A binder at this site on an oxidoreductase from Pseudomonadota faces a mixed chemical problem. Helices and loops place nonpolar valine, leucine and proline side chains among charged arginines, lysines and glutamates, and covering the former risks taking water away from the latter.

Target sequence: MERQVCVVTGSSSGIGAATARLFASRGWNVVVNYSREAAPAEAVAAECRALGAEVLVVKANVAEDADCRALAAAVDAKWGRCDVLVNNAGTTKFVHVRNFDGLDAADFQRIYGVNVVGAFQMVRAFTPLLKKHPGSGVVNISSIAAATGLGSCLAYAASKGALNTLTMSLARALGPEVRVNAIAPGLVETPWLQNGMGAEKYAAGVEAYKVRSALADIILPEDIATTAWYLGVDARKTTGEVLLVDAGTKVPPP

Starting binder, a nanobody (VHH): EVQLVESGGGLVQAGGSLRLSCAASGFTFSESALGWYRQAPGKQRVVVASIWAGGSARYSNSVKGRFTISRDNAKNTVYLQMNSLKPEDTAVYYCAKSRDDRLIDFFGEFLYWGQGTQVTVSS

Here is the predicted structure of the unmutated complex.
Amino acid sequence: MERQVCVVTGSSSGIGAATARLFASRGWNVVVNYSREAAPAEAVAAECRALGAEVLVVKANVAEDADCRALAAAVDAKWGRCDVLVNNAGTTKFVHVRNFDGLDAADFQRIYGVNVVGAFQMVRAFTPLLKKHPGSGVVNISSIAAATGLGSCLAYAASKGALNTLTMSLARALGPEVRVNAIAPGLVETPWLQNGMGAEKYAAGVEAYKVRSALADIILPEDIATTAWYLGVDARKTTGEVLLVDAGTKVPPP
Amino acid sequence: EVQLVESGGGLVQAGGSLRLSCAASGFTFSESALGWYRQAPGKQRVVVASIWAGGSARYSNSVKGRFTISRDNAKNTVYLQMNSLKPEDTAVYYCAKSRDDRLIDFFGEFLYWGQGTQVTVSS
Repeated sequence: MERQVCVVTGSSSGIGAATARLFASRGWNVVVNYSREAAPAEAVAAECRALGAEVLVVKANVAEDADCRALAAAVDAKWGRCDVLVNNAGTTKFVHVRNFDGLDAADFQRIYGVNVVGAFQMVRAFTPLLKKHPGSGVVNISSIAAATGLGSCLAYAASKGALNTLTMSLARALGPEVRVNAIAPGLVETPWLQNGMGAEKYAAGVEAYKVRSALADIILPEDIATTAWYLGVDARKTTGEVLLVDAGTKVPPP
Repeated sequence: EVQLVESGGGLVQAGGSLRLSCAASGFTFSESALGWYRQAPGKQRVVVASIWAGGSARYSNSVKGRFTISRDNAKNTVYLQMNSLKPEDTAVYYCAKSRDDRLIDFFGEFLYWGQGTQVTVSS
């Protein structure tokens, strides 16, 4: 009868946008969130509405506690529920891991503030709504970088390691009412990576990934969206887990 | 420490063949994955082929069916047999080794590299 609600942070493009669309297509109402540019978020919202969803489009920086609390208040006012929270908002700096001078303390603090503190602040703000209905879920979008130490920069990789630990801690703290899990994607086809790496370097990385991964492919945002649905909705006995969705990077050919 | 020395490059007409060799030292060769990359002038270095310790091989789409990677553990050498060469194959070819075979270094930033060997394919 009453539509369930999914909040997806950082959902104006990429994984977040694909996730919002998937939940909308499955009969849910969604929040589309952006921090800087409204037009891409409004385009995603229009797509979700065309799929039959009610949509809130909310400007919020998850690193700002007041923004997280205001977002939760808006969802409470409009629907009075949140059944799945997807912490997808993230930031990085594209710096070669050997270029120590390319990162400073402020970079670490900024990245940690969004990728880790932001996820925590969203969970804290939404805990009352998440606890209202049994089977609610939190899905944190982590990265294979947490396990490998590779990625766009040292600070990003460290932040995703911290996010994995936070996922376990939140799962302990919010059980039995709320499940908390993470997805660790491999190389995902997104504008974010293309813009950050540049077209030629990105294309070279894609080819290397296809040659070397067990499934000989990269990951689409829709692959992650489907996994977010599984962990947030269907996986009723899974909490505190980090699920790799990487086309098989850890199982080299014989 | 880790050393990779490529040889066998040269000038060849389109449709011709070349065999590249990479002599490796400074690590346990028989337990390591190795690969060939190439870099055309002004372009990014890109993967050509990879071979794992057990002999499994993978190829980029641009060379699949024309190139064959192989290894000789007794000689600590990896080879690239290049057949049906095209002008587009003109590049410096590099032998490469991952620092950790269980990780995919998508950016090539943690690979050990040789100095490269020039392959020029005339039309």

All structures and binding outcomes here are computational estimates, with no experimental measurement behind them. Numbering runs sequentially along each chain rather than following an antibody scheme.

At the start, the binder's CDR2 loop lies against the target's C-terminal tail and residues 211 to 213. CDR3 spreads across to target His96 and Leu150, while framework residues meet the helix bearing target Glu200 and Glu207. Each candidate is made from, and compared with, the baseline, meaning the best design so far.

## Candidate 1: W52E

What happens when W52E puts an acid in CDR2? Predicted affinity falls, and the baseline stays. Binder Trp52 rests against target Arg212 and Pro253, whereas glutamate forms a salt bridge with Arg212 and leaves the proline. New hydrogen bonds appear elsewhere, but binder Ser60 and Asn61 lose target Glu207. The charge pair seems a poor trade for a broad aromatic ring.

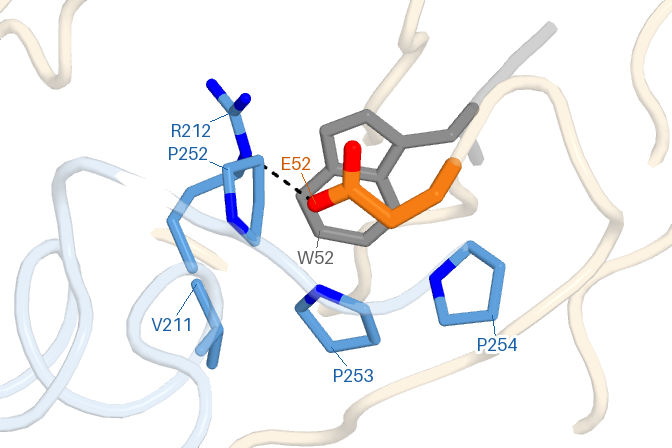
W52E beside target Val211, Arg212 and Pro252 to Pro254, with the old side chain gray, the new one orange and target residues blue. Each close-up shows one of several predicted models, with close polar atoms joined by dashes; some don't hold up in repeat predictions, and the text doesn't count them.

## Candidate 2: R102S/F110D

How does R102S/F110D fare in CDR3? Predicted affinity is about unchanged, and neither mutation is kept. Binder position 102 only grazes target Thr249 and Lys250 with either side chain. Binder Phe110 lies against target Val97 and Leu150; aspartate keeps Leu150, loses Val97 and forms a salt bridge with target Arg98. Gains and losses may cancel, though the two mutations cannot be judged separately.

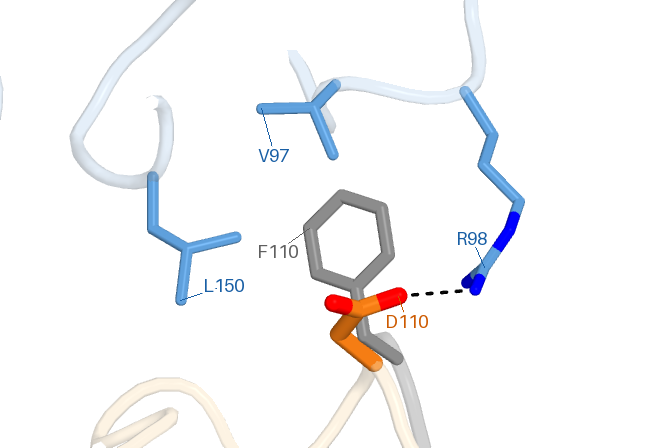
F110D with target Val97, Arg98 and Leu150.

## Candidate 3: W52P

What does W52P do in CDR2? It is computed to be strongly unfavorable and is dropped. No reliable complex is predicted, so new contacts cannot be described. Proline probably cannot cover target Arg212 and Pro253 as tryptophan does, and it may also distort the loop's backbone.

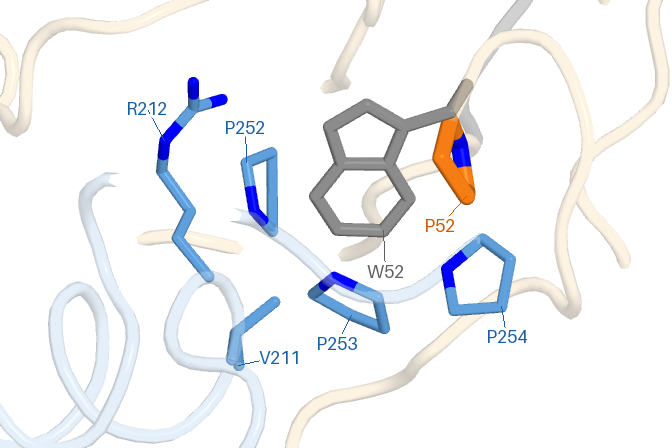
W52P near target Val211, Arg212 and Pro252 to Pro254.

## Candidate 4: S98E

Does S98E, an added acid in CDR3, shift the prediction? It comes out roughly level, so the baseline stands. Binder Ser98 scarcely reaches target Arg212, while glutamate makes a salt bridge to it, and packing shifts elsewhere in the loop. The cost of stripping water from the charges may offset their attraction.

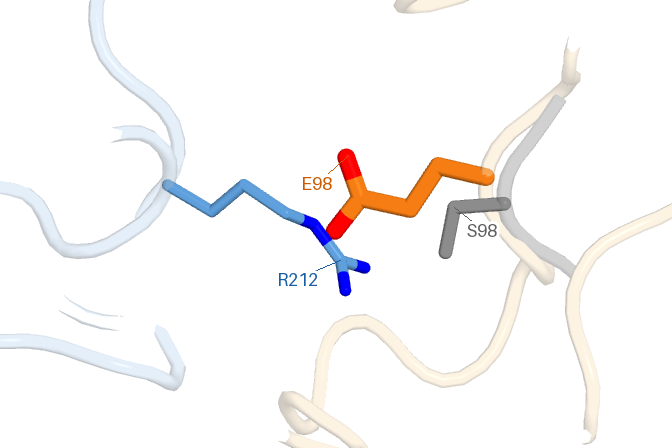
S98E and target Arg212, with the old binder overlaid on the new pose.

## Candidate 5: D105Q

What follows when D105Q removes a CDR3 charge? The candidate is less likely to bind, by the model, and is set aside. Binder Asp105 only brushes target Leu150, while Gln105 makes a backbone hydrogen bond to target Arg212. Elsewhere, hydrogen bonds from binder Arg58 to target Val211 and from binder Glu109 to target Arg98 disappear, which may outweigh the local gain.

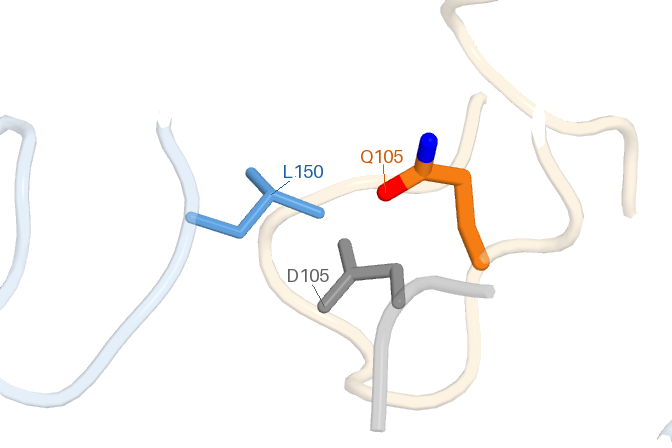
D105Q next to target Leu150.

## Candidate 6: G54Y

How does CDR2 respond to G54Y? The mutation is expected to reduce affinity, and glycine stays. Binder Gly54 has marginal contact with target Pro254, and tyrosine packs against that residue. This added contact does not explain the result; perhaps the loop needs glycine's backbone freedom.

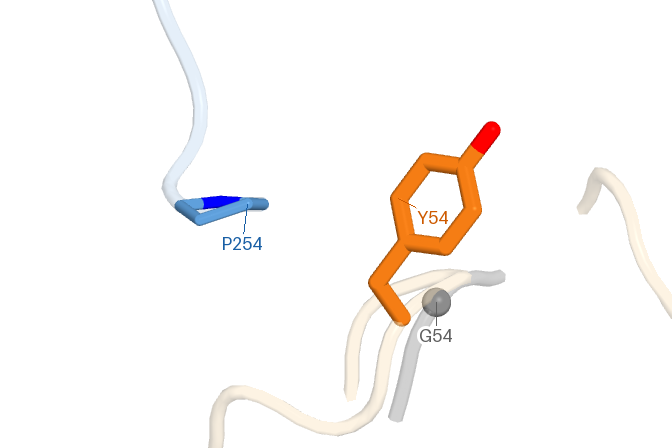
G54Y alongside target Pro254.

## Candidate 7: F106Y

What is the effect of F106Y, which adds a hydroxyl in CDR3? It is computed to be about neutral and is not adopted here. Binder Phe106 sits against target Tyr209, and tyrosine keeps that contact while also reaching target Gly205. The shared aromatic ring plausibly does most of the work.

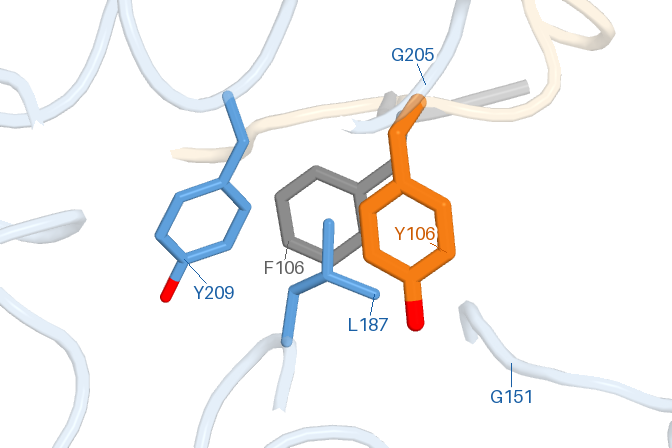
F106Y among target Gly151, Leu187, Gly205 and Tyr209.

## Candidate 8: S56R/R99G

Where does S56R/R99G, spanning CDR2 and CDR3, land? It comes out far behind in the prediction and is discarded. In the baseline, binder Ser56 hydrogen-bonds to the backbone of target Pro254, and binder Arg99 sits near the like-charged target Arg98. The candidate has no dependable pose. Crowding at the tail or a loosened CDR3 could outweigh any relief of repulsion, but neither mutation can be singled out.

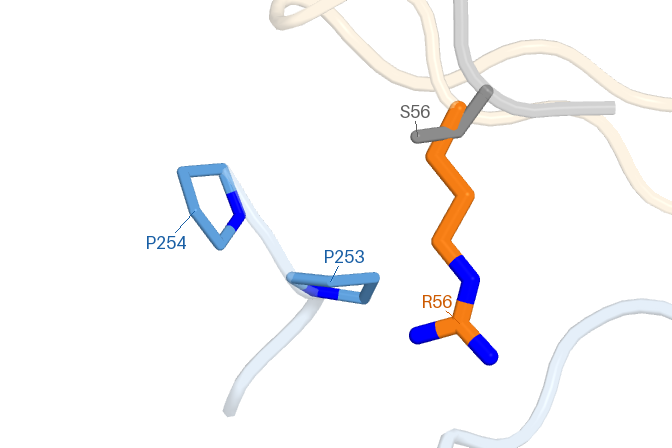
S56R by target Pro253 and Pro254.

## Candidate 9: W52V

What about a small hydrophobic residue in CDR2, through W52V? Predicted affinity falls sharply, and tryptophan remains. The model cannot place this binder with confidence. Valine is probably too short to span target Arg212 and Pro253, suggesting that nonpolar character alone is not enough here.

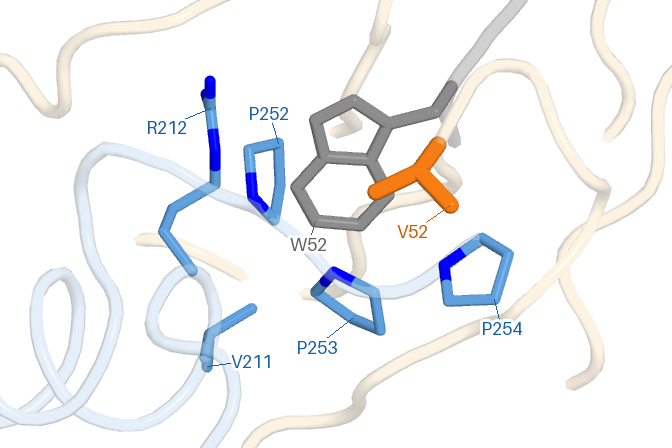
W52V with target Val211, Arg212 and Pro252 to Pro254.

## Candidate 10: G54V

How does G54V, a branched residue in CDR2, compare with the baseline? It is much less likely to bind, by the model, and is not kept. No trustworthy pose shows what becomes of the light contact with target Pro254. Valine fares worse than the larger tyrosine, so branching beside the backbone may matter more than bulk.

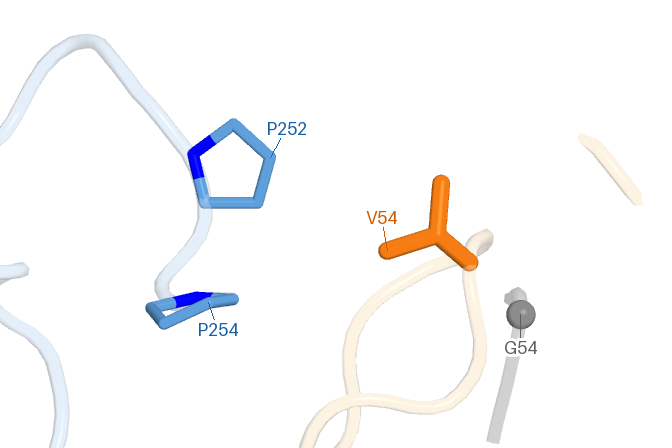
G54V near target Pro252 and Pro254.

## Candidate 11: R58Y/S98Q

What comes of R58Y/S98Q, in CDR2 and CDR3? The pair is expected to reduce affinity greatly, leaving the baseline in place. Binder Arg58 donates hydrogen bonds to the backbone of target Val211 and Ser213, while binder Ser98 lies at the edge of target Arg212. The new arrangement is too uncertain to read. Tyrosine cannot reproduce arginine's array of donors, though glutamine may also contribute to the loss.

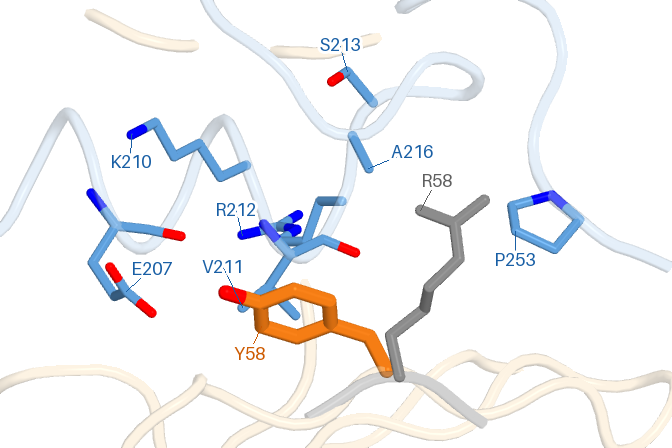
R58Y overlaid on the earlier design's pose, near target Glu207, Val211, Arg212 and Ser213.

## Candidate 12: L103I

Does L103I, a swap between isomers in CDR3, matter? Predicted affinity rises, and this candidate becomes the baseline. Both side chains lie against target Thr148 and Leu150, so the contact changes are elsewhere. Binder Phe106 trades target Tyr209 for Met197 and Gly205, and binder Phe107 trades target Lys201 for Ser152. Isoleucine branches closer to the backbone and may reseat the loop while preserving its own nonpolar contacts.

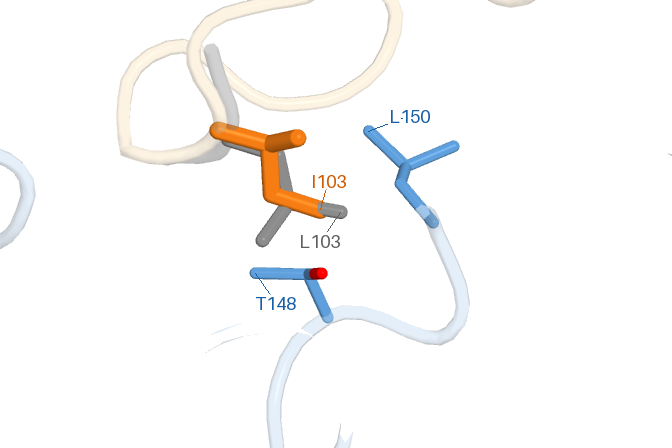
L103I against target Thr148 and Leu150.

## Candidate 13: G54L/R58K

How does G54L/R58K play out in CDR2? It is computed to be highly unfavorable, and both mutations are dropped. Binder Leu54 presses on target Pro254, which glycine hardly reaches. In this baseline, binder Arg58 hydrogen-bonds to the backbone of target Val211, Ser213 and Ala214; lysine still touches Val211 but bonds only to Ser213. Positive charge alone may not replace arginine, although losing Gly54 could also account for the drop.

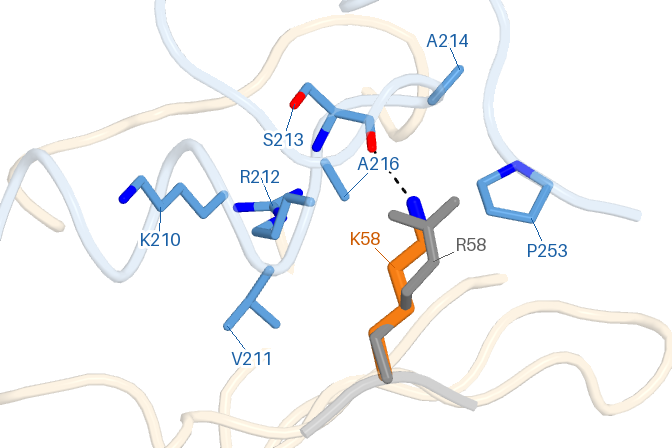
R58K beside target Lys210 to Ala214, Ala216 and Pro253.

## Candidate 14: W52M/E109M

What happens when W52M/E109M puts methionine in both CDR2 and CDR3? Predicted affinity falls steeply, and the baseline holds. Binder Met52 touches target Pro254 in place of tryptophan's partners, Arg212 and Pro253. Binder Met109 keeps glutamate's contacts with target His96, Val97 and Arg98 and adds Leu150. Earlier candidates make the lost tryptophan the likelier cause, but the lost charge at 109 is not tested alone.

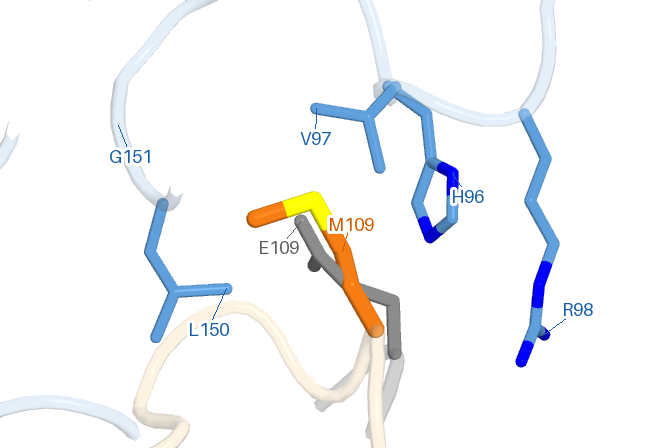
E109M with target His96, Val97, Arg98, Leu150 and Gly151.

## Candidate 15: A33S/F106Y

What results when A33S/F106Y adds hydroxyls in CDR1 and CDR3? The pair comes out ahead in the prediction and is carried forward. Binder Ala33 has no consistent target contact, whereas serine hydrogen-bonds to target Arg212. Binder Tyr106 keeps target Leu187 and Gly205 and exchanges Met197 for Tyr209, while binder Glu109 loses its backbone bond to target Arg98. F106Y alone is about neutral in the starting design, which hints at a role for serine, but the loop now carries Ile103, so the credit stays with the pair.

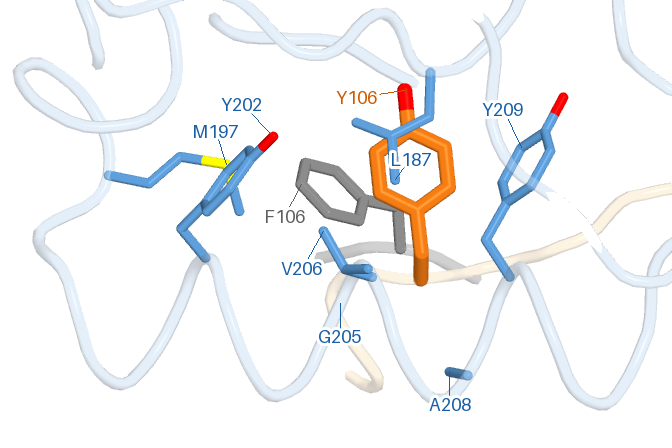
F106Y among target Leu187, Met197, Gly205, Ala208 and Tyr209.

## What this target wants

The best design carries A33S/L103I/F106Y. It comes out far ahead of the start in the prediction, with a confidently modelled interface.

Final sequence: EVQLVESGGGLVQAGGSLRLSCAASGFTFSESSLGWYRQAPGKQRVVVASIWAGGSARYSNSVKGRFTISRDNAKNTVYLQMNSLKPEDTAVYYCAKSRDDRIIDYFGEFLYWGQGTQVTVSS

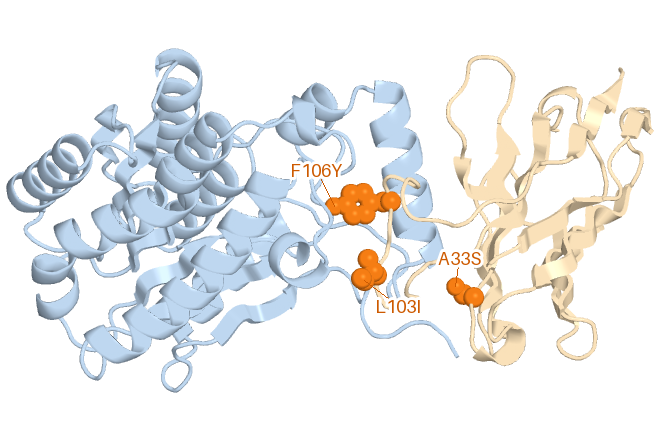
The whole final complex, with the target pale blue, the binder pale orange and side chains that differ from the start as orange spheres.

The predictions favor leaving CDR2 intact: a broad aromatic Trp52 against target Arg212 and Pro253, and glycine at 54. They also favor Ser56 and Arg58 bonding to the target backbone, although these are only changed in paired mutations.

In CDR3, they favor branched, nonpolar Ile103 on target Thr148 and Leu150, and an aromatic ring at 106 near target Gly205 and Tyr209, with Tyr106 accompanied by a small polar Ser33 in CDR1. Binder Ile104, Phe107 and Phe110 add nonpolar contact. Framework Gln44, Val47, Ser60 and Asn61 line the target helix, though no candidate tests them.

By the model, the changes to avoid are replacing Trp52, adding a side chain at 54 and exchanging Asp105 for glutamine. New salt bridges to target Arg212 or Arg98 bring no predicted gain in these candidates. The predictions instead favor modest changes in shape and hydrogen bonding that preserve the CDR2 contacts.